The target is a bacterial SnoaL-like domain-containing protein.

Target sequence: MTDPILQAPALHQTLSEWWDAIIGLTLDSPQSAWDAMTAFLAEDCVLYFGGMDAPASKGIDAVIADLKKTLVYWKMLQRRVIVHGLDASATTVFATMNNHLEILGEPLDYPETEVVTFNEAGKIARYELYCDPSPIKAVFAAKHEASRSAGPSGLQPASPRTI

Starting minibinder sequence: SNSMLLSIVKENLGYAKVIFKRMDKDKLEIFLELLEDDAYEYEEGGLEDEEDYKVIVEVIKAHEEYIKKLN

Modelled complex:
Amino acid sequence: MTDPILQAPALHQTLSEWWDAIIGLTLDSPQSAWDAMTAFLAEDCVLYFGGMDAPASKGIDAVIADLKKTLVYWKMLQRRVIVHGLDASATTVFATMNNHLEILGEPLDYPETEVVTFNEAGKIARYELYCDPSPIKAVFAAKHEASRSAGPSGLQPASPRTI
Amino acid sequence: SNSMLLSIVKENLGYAKVIFKRMDKDKLEIFLELLEDDAYEYEEGGLEDEEDYKVIVEVIKAHEEYIKKLN
């Protein structure tokens, strides 16, 4: 058995590298960029990337499809870890974060916690996101209300154009 | 599968039918292919009466018409 204290820095480093790969992605990224991101994942991975109340993405193809849908409205500008740790089994790590997001072009400081389980090959087998979706939904609701107030066109130039 | 995006779209459908027109054309086309794949899964399951399916189709139709006008 590997000592949990000695293994934890490597797992957190792997998680950080995975996030670096995600941050570099856009909807139209080349396949090589998607391959670099999915190389961190187990073939049978289960990701609750949209939070625990949303259905999981199961397997590589589902992760790609669901992340692409997320990138339509969401961008991680900076992952900002506050506290991180390791569970007693040394296969599950957690990080509390206050991430700097962009939602429909609006900056948002967004608290969330991730719990990540690695398999024996060092791949991400399970990803759990714990967060309150209300601030993200509030951005959409505010933009919806503003579009109704803008008159017949329904859109304002002040709205972000980088979705 | 049901996602955060679908939840947001259902709560804000009028806005969802216009907001994605701000995307670059190539990115919007990729997005519509993903939605068409979702819609096809409902159709294969005989689930065309589901609210989620109808919402997806409305968003697809609104943005396909927009793309045609750009070409």

All structures and binding outcomes here are computational estimates, and none has been measured.

## Candidate 1: Arg22Gln

Per the model, binding after Arg22Gln moves upward relative to the starting design. Binder position 22, in helix 2, has no steady contact with the target as either arginine or glutamine. The substitution removes a positive charge, but the contacts do not explain the gain. This candidate becomes the parent sequence, the best design so far and the one on which further substitutions are made.

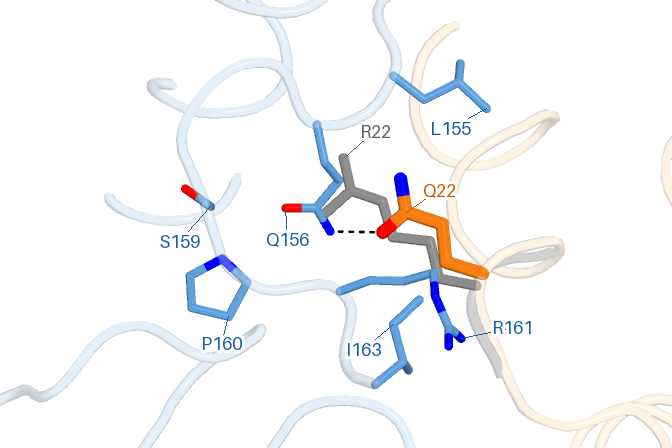
Arg22Gln with target residues including Gln156, Ser159 and Arg161, showing the old side chain in gray, the new one in orange and the target in blue. Throughout, dashed lines are the polar contacts of just the one model drawn; a bond that most other predictions lack is treated as absent in the text.

## Candidate 2: Ile19Asn/Ile30Lys/Phe31Tyr

What Ile19Asn/Ile30Lys/Phe31Tyr does to predicted binding is reduce it sharply. In the parent sequence, Ile30 of helix 3 rests against target Leu27 and Asp28, Phe31 covers target Val72, and Ile19 of helix 2 grazes target Leu104. The candidate cannot be placed reliably, so its contacts are unknown. All three substitutions add polarity, which may spoil hydrophobic packing, and none is kept.

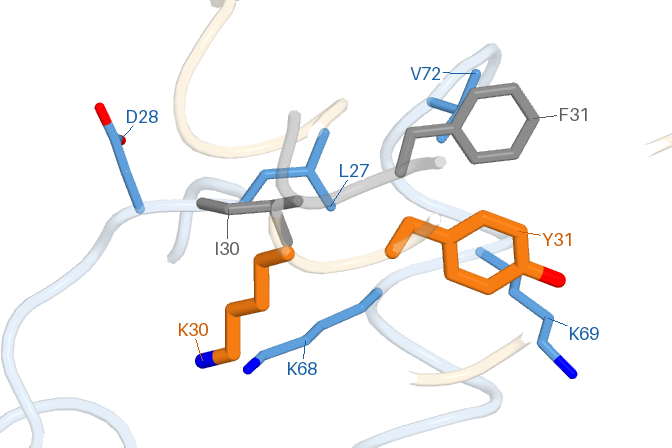
Phe31Tyr and Ile30Lys, overlaid on the parent's pose, with target Leu27, Asp28 and Val72.

## Candidate 3: Ser1His/Ile19Val/Asp38Gln

According to the prediction, Ser1His/Ile19Val/Asp38Gln binds far worse than the parent sequence, which stays in place. The binder adopts a different pose: its Val19 lies against target Tyr130 and Cys131, and its Gln38 hydrogen-bonds to the backbone of target His84. Binder His1 loses the serine's faint contact with target Asp66 and Lys69. The lost salt bridge from binder Asp38 to target Lys69 may help set the original pose, though its effect is not isolated.

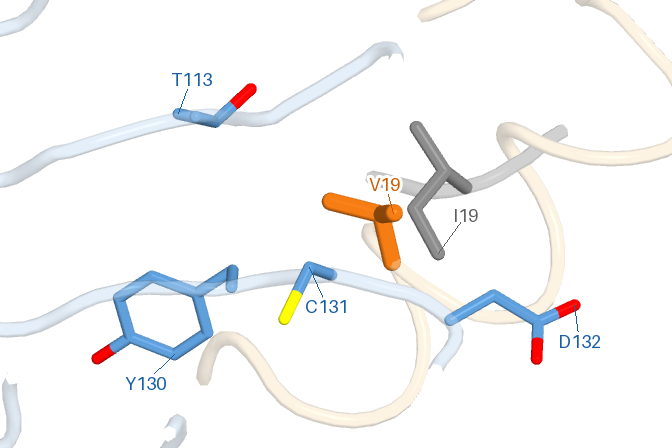
Ile19Val, with the parent overlaid on the candidate's pose, beside target Tyr130 and Cys131.

## Candidate 4: Asn12Ser/Gly14Gln/Tyr15Arg

Modelled binding after Asn12Ser/Gly14Gln/Tyr15Arg falls far below that of the parent sequence. In the parent, Asn12 contacts target Phe140 and hydrogen-bonds to target His144, which binder Gly14 just reaches. Binder Tyr15 lies along target Lys143, His144 and Ser147. Serine may be too short for the hydrogen bond, and arginine may be repelled by target Lys143, but no dependable pose is available to check either idea. The candidate is dropped.

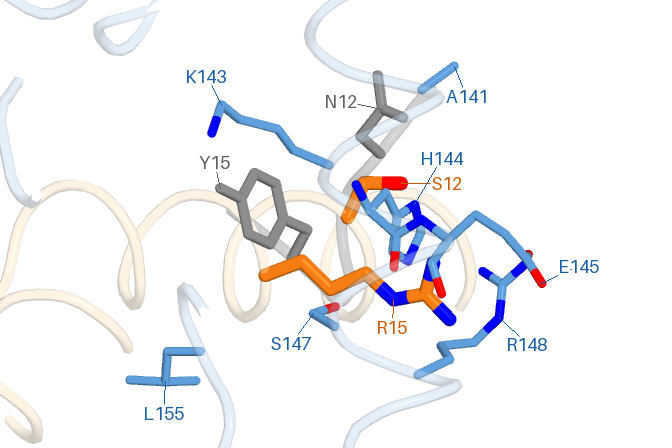
Tyr15Arg and Asn12Ser, overlaid on the parent's pose, with target Lys143, His144 and Ser147.

## Candidate 5: Ile8Phe/Glu11Gln/Gly14Leu

The computed effect of Ile8Phe/Glu11Gln/Gly14Leu is a large loss of binding, so the parent sequence stands. Its Ile8 sits against target Tyr73 and Phe140, and its Glu11 forms a salt bridge with target Lys137. The candidate's placement is uncertain. Glutamine gives up the charge needed for that bridge, while bulkier side chains at binder positions 8 and 14 could crowd the helix carrying target Phe140 and His144.

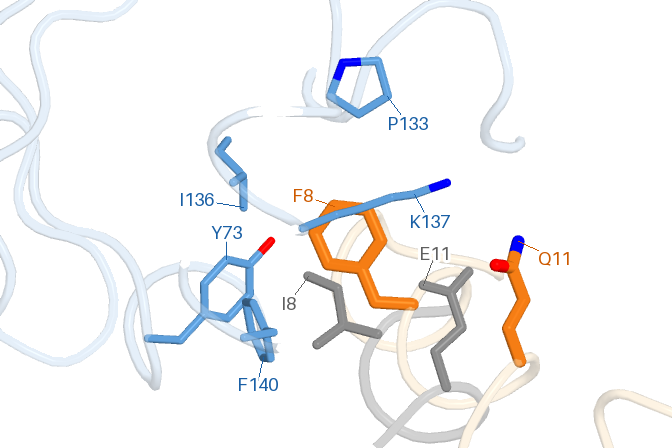
Ile8Phe and Glu11Gln with target Tyr73, Lys137 and Phe140.

## Candidate 6: Phe20His/Ile30Leu/Phe31Asp

The Phe20His/Ile30Leu/Phe31Asp candidate is predicted to bind worse than the parent sequence and is not kept. In the parent, both phenylalanines press against target Val72. Now binder His20 has no steady partner, and binder Asp31 only skims target Lys69 and Val72. Binder Leu30 leaves target Leu27 and Asp28 for a marginal contact with target Lys68.

The pose also shifts, rearranging the contacts of helix 1: binder Ile8, for example, trades target Tyr73 for Lys137. A plausible reading is that target Val72 is better covered by hydrophobic rings than by polar or charged groups.

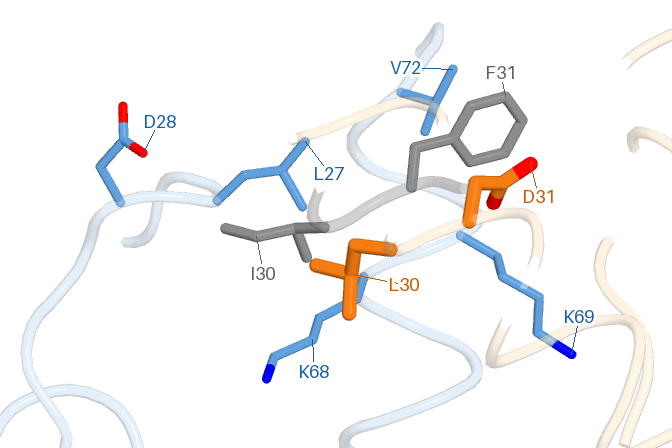
Ile30Leu and Phe31Asp with target Leu27, Asp28, Lys68, Lys69 and Val72.

## Candidate 7: Ile19Thr/Phe20Met/Leu34Phe

Per the model, Ile19Thr/Phe20Met/Leu34Phe sends binding steeply downward, and the parent sequence is retained. Its Leu34 fits against Ala65, Lys68 and Lys69 on a target helix, where a rigid phenyl ring may be too large. The candidate also gives up the ring of binder Phe20 beside target Val72 and makes binder position 19 more polar. With no trustworthy pose, the cause remains open.

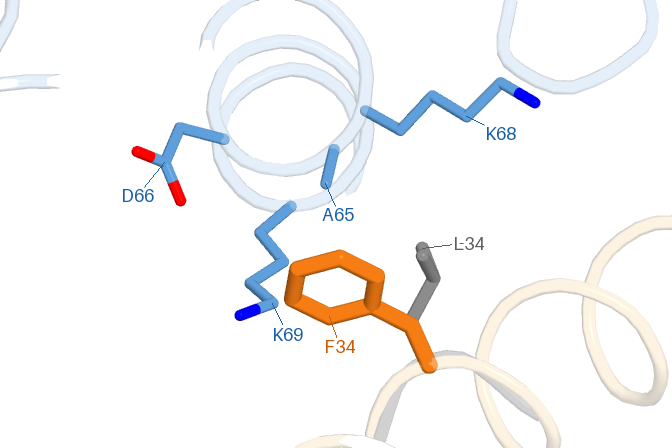
Leu34Phe, overlaid on the parent's pose, with target Ala65, Lys68 and Lys69.

## Candidate 8: Ile19His/Gln22Leu/Met23Tyr

What Ile19His/Gln22Leu/Met23Tyr is expected to do is weaken binding greatly. In the parent sequence, the loop residue Met23 leans on target Val72, Ile19 brushes target Leu104, and Gln22 has no steady contact. Two new rings may be hard to fit here, although the candidate has no well-defined pose to show it. These substitutions are discarded.

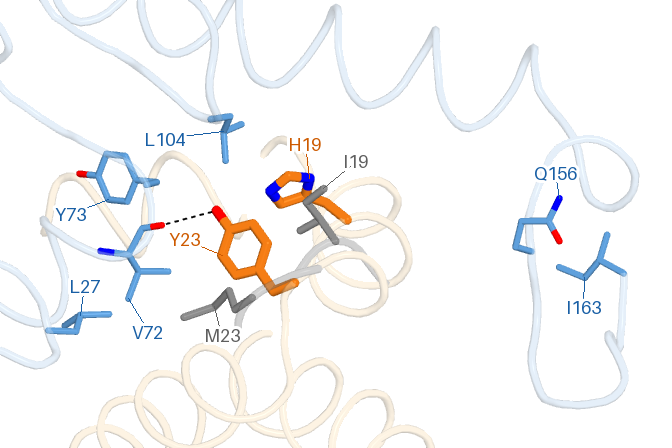
Met23Tyr and Ile19His with target Val72, Tyr73 and Leu104.

## Candidate 9: Ser1Arg/Glu11Ala/Asp24Asn

According to the prediction, Ser1Arg/Glu11Ala/Asp24Asn binds far worse than the parent sequence and is set aside. Binder Arg1 makes only glancing contacts with target Pro55, Ala62, Asp66 and Lys69, and binder position 24 still has no steady partner. Binder Ala11 loses both the packing and the salt bridge with target Lys137.

As the pose shifts, binder Asn12 lets go of target Phe140 and His144, while binder Ile8 and Tyr15 gain contacts on that same target helix. The lost salt bridge is a reasonable suspect, consistent with candidate 5, but neither candidate isolates it.

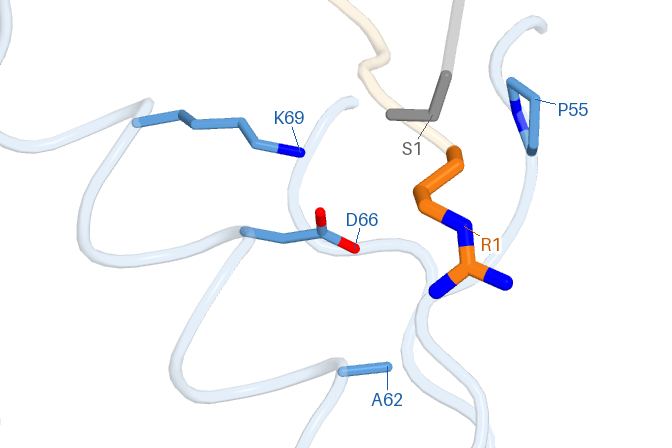
Ser1Arg with target Pro55, Ala62, Asp66 and Lys69.

## Candidate 10: Asn2Arg/Met4Phe/Lys27Gln

Modelled binding after Asn2Arg/Met4Phe/Lys27Gln rises above that of the parent sequence. Where binder Met4 meets only target Pro133, Phe4 nestles among target Met52, Tyr73, Pro133, Ile136 and Lys137, a largely hydrophobic pocket suited to an aromatic ring. Binder Arg2 has a looser hold on target Pro55 than the asparagine does. Binder Gln27 stays against target Leu27 but loses the salbridge-forming charge that pairs with target Asp28.

Elsewhere, binder Ile8 moves from target Tyr73 to Lys137, binder Tyr15 replaces Asn12 against target Phe140, and binder Ser7 loses its hydrogen bond to target Lys137. Filling the pocket may outweigh the losses, though Met4Phe is never tested alone. All three substitutions enter the parent sequence.

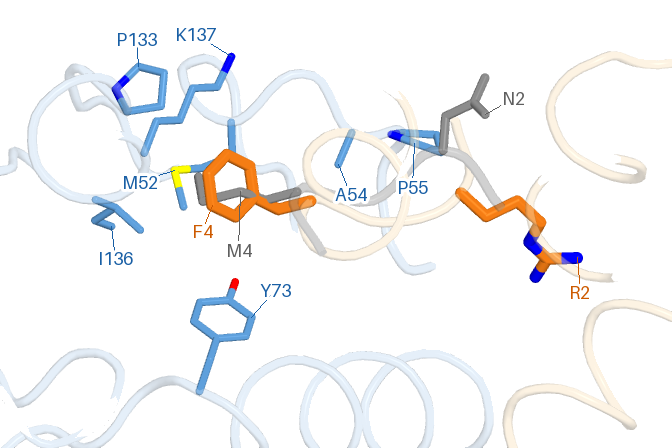
Met4Phe and Asn2Arg with target Met52, Pro55, Tyr73, Pro133, Ile136 and Lys137.

## Candidate 11: Gln27Glu

The predicted effect of Gln27Glu is to reduce binding, so the parent sequence keeps Gln27. Both side chains rest against target Leu27, and binder Ser1 even gains a hydrogen bond to target Asp66. Because glutamate and glutamine are so similar in shape, charge is the likely cause. Nearby target Asp28, which pairs with the starting binder's Lys27, would repel an acid.

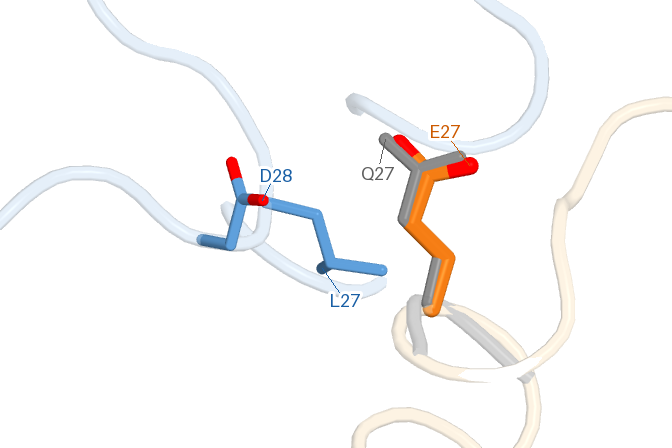
Gln27Glu with target Leu27 and Asp28.

## Candidate 12: Ser7Arg

The Ser7Arg candidate is computed to bind worse than the parent sequence and is not carried forward. Binder Ser7 lightly contacts target Met52 and Asp53. Arginine forms a salt bridge with that aspartate, but also brings its positive charge close to target Lys137. Binder Phe4 loses contact with this lysine, and binder Arg2 ends up near another positive charge, target Lys69. Repulsion and disturbed packing appear to cost more than the new salt bridge provides.

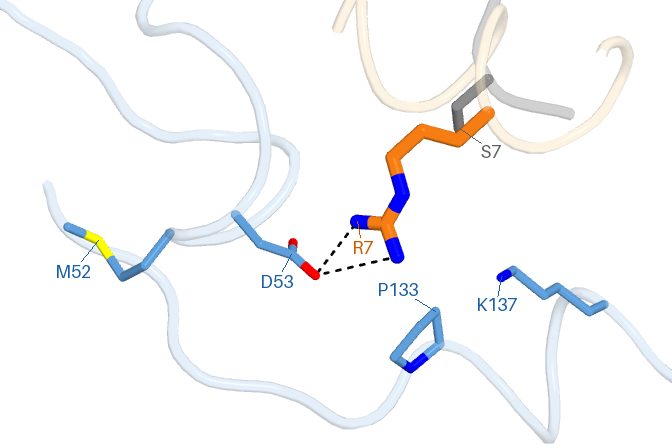
Ser7Arg with target Met52, Asp53, Pro133 and Lys137.

## Candidate 13: Val18Ile/Gln22His/Met23Asn

Per the model, binding after Val18Ile/Gln22His/Met23Asn moves upward. Binder Ile18 keeps the valine's contacts with target Leu104, Lys143 and His144. Binder Gln22 by now lies against target Leu104, and His22 does likewise. Binder Asn23 preserves the contact with target Val72 and adds a hydrogen bond to its backbone. That bond may explain the gain, although the three effects are not separated. The candidate becomes the parent sequence.

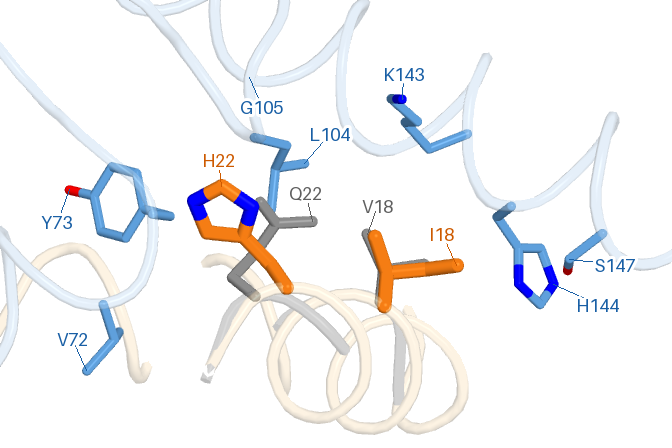
Val18Ile and Gln22His with target Leu104, Lys143 and His144.

## Candidate 14: Ile8Glu/Tyr15Leu/Ile30Tyr

What Ile8Glu/Tyr15Leu/Ile30Tyr does to computed binding is cut it severely, and the parent sequence is unchanged. Its Ile8 contacts target Lys137 and Phe140, its Tyr15 covers target Phe140, Ala141 and His144, and its Ile30 meets target Leu27 and Asp28. No reliable pose emerges for the candidate. A charge beside target Phe140, the loss of the broad ring at binder position 15 and extra bulk at binder position 30 could each contribute.

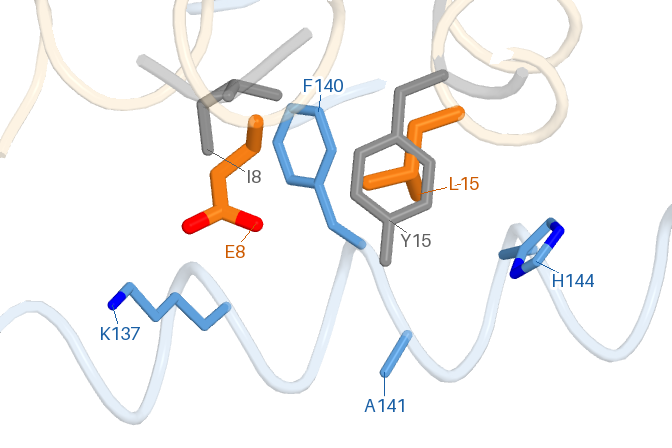
Tyr15Leu and Ile8Glu with target Lys137, Phe140, Ala141 and His144.

## Candidate 15: Ile18Val/His22Asn/Glu29Lys

According to the prediction, Ile18Val/His22Asn/Glu29Lys binds about as well as the parent sequence, which is retained. Binder Val18 keeps the isoleucine's partners, and binder Asn22 stays against target Leu104 while adding a hydrogen bond to the backbone of target Val72. Binder position 29 has no steady contact with either charge. Binder positions 18 and 22 seem to allow some latitude, and an extra hydrogen bond need not bring a net gain.

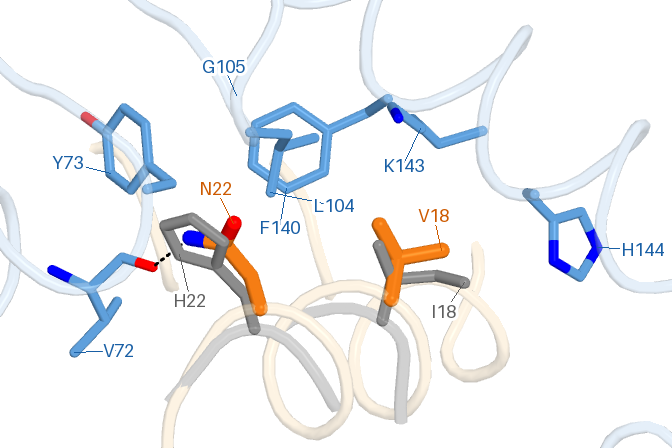
Ile18Val and His22Asn with target Val72, Leu104, Lys143 and His144.

## Candidate 16: Leu13Pro

Modelled binding after Leu13Pro moves essentially neither up nor down. Binder position 13, in helix 2, has no steady target contact before or after. Proline often disrupts helices, but it may be tolerated here because it sits at the start of one. The parent sequence keeps Leu13.

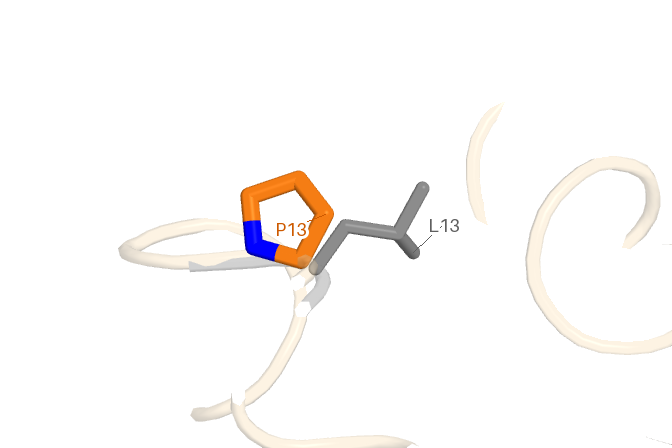
Leu13Pro, with no target residue near enough to be drawn.

## The best design and what the target favors

The best design is candidate 13, which is predicted to bind far better than the starting design and has a confidently modelled interface. Relative to the start, it carries Asn2Arg/Met4Phe/Val18Ile/Arg22His/Met23Asn/Lys27Gln.

Final sequence: SRSFLLSIVKENLGYAKIIFKHNDKDQLEIFLELLEDDAYEYEEGGLEDEEDYKVIVEVIKAHEEYIKKLN

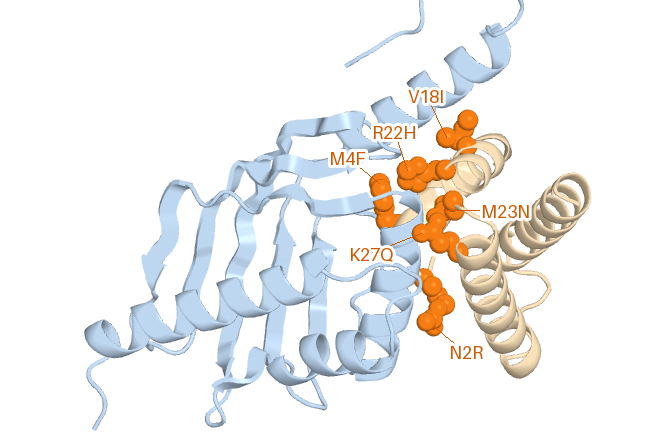
The final complex, with the target in pale blue, the binder in pale orange and the side chains that differ from the start as orange spheres.

On binder helix 1, the predictions favor an aromatic ring at position 4 in the pocket around target Tyr73 and Pro133, aliphatic side chains at 5 and 8, and an acid at 11 facing target Lys137. On helix 2, they favor tyrosine at 15 against target Phe140 and His144, isoleucine or valine at 18, isoleucine at 19 between target Val72 and Phe140, and a neutral polar residue at 22.

Around target Val72, the favored design retains binder Phe20 and Phe31, with binder Asn23 bonding to the target backbone. Its helix 3 also offers a neutral Gln27, aliphatic Ile30 and Leu34, and Asp38 paired with target Lys69. Most of these preferences are inferred from grouped substitutions or from contacts alone, so they are tentative for any one position.

The clearest things to avoid come from single substitutions: glutamate at binder position 27 near target Asp28, arginine at 7 near target Lys137, and arginine at 22. More broadly, the predictions favor keeping hydrophobic contacts nonpolar and closely fitted, and adding a charge only where the neighboring target charges all suit it.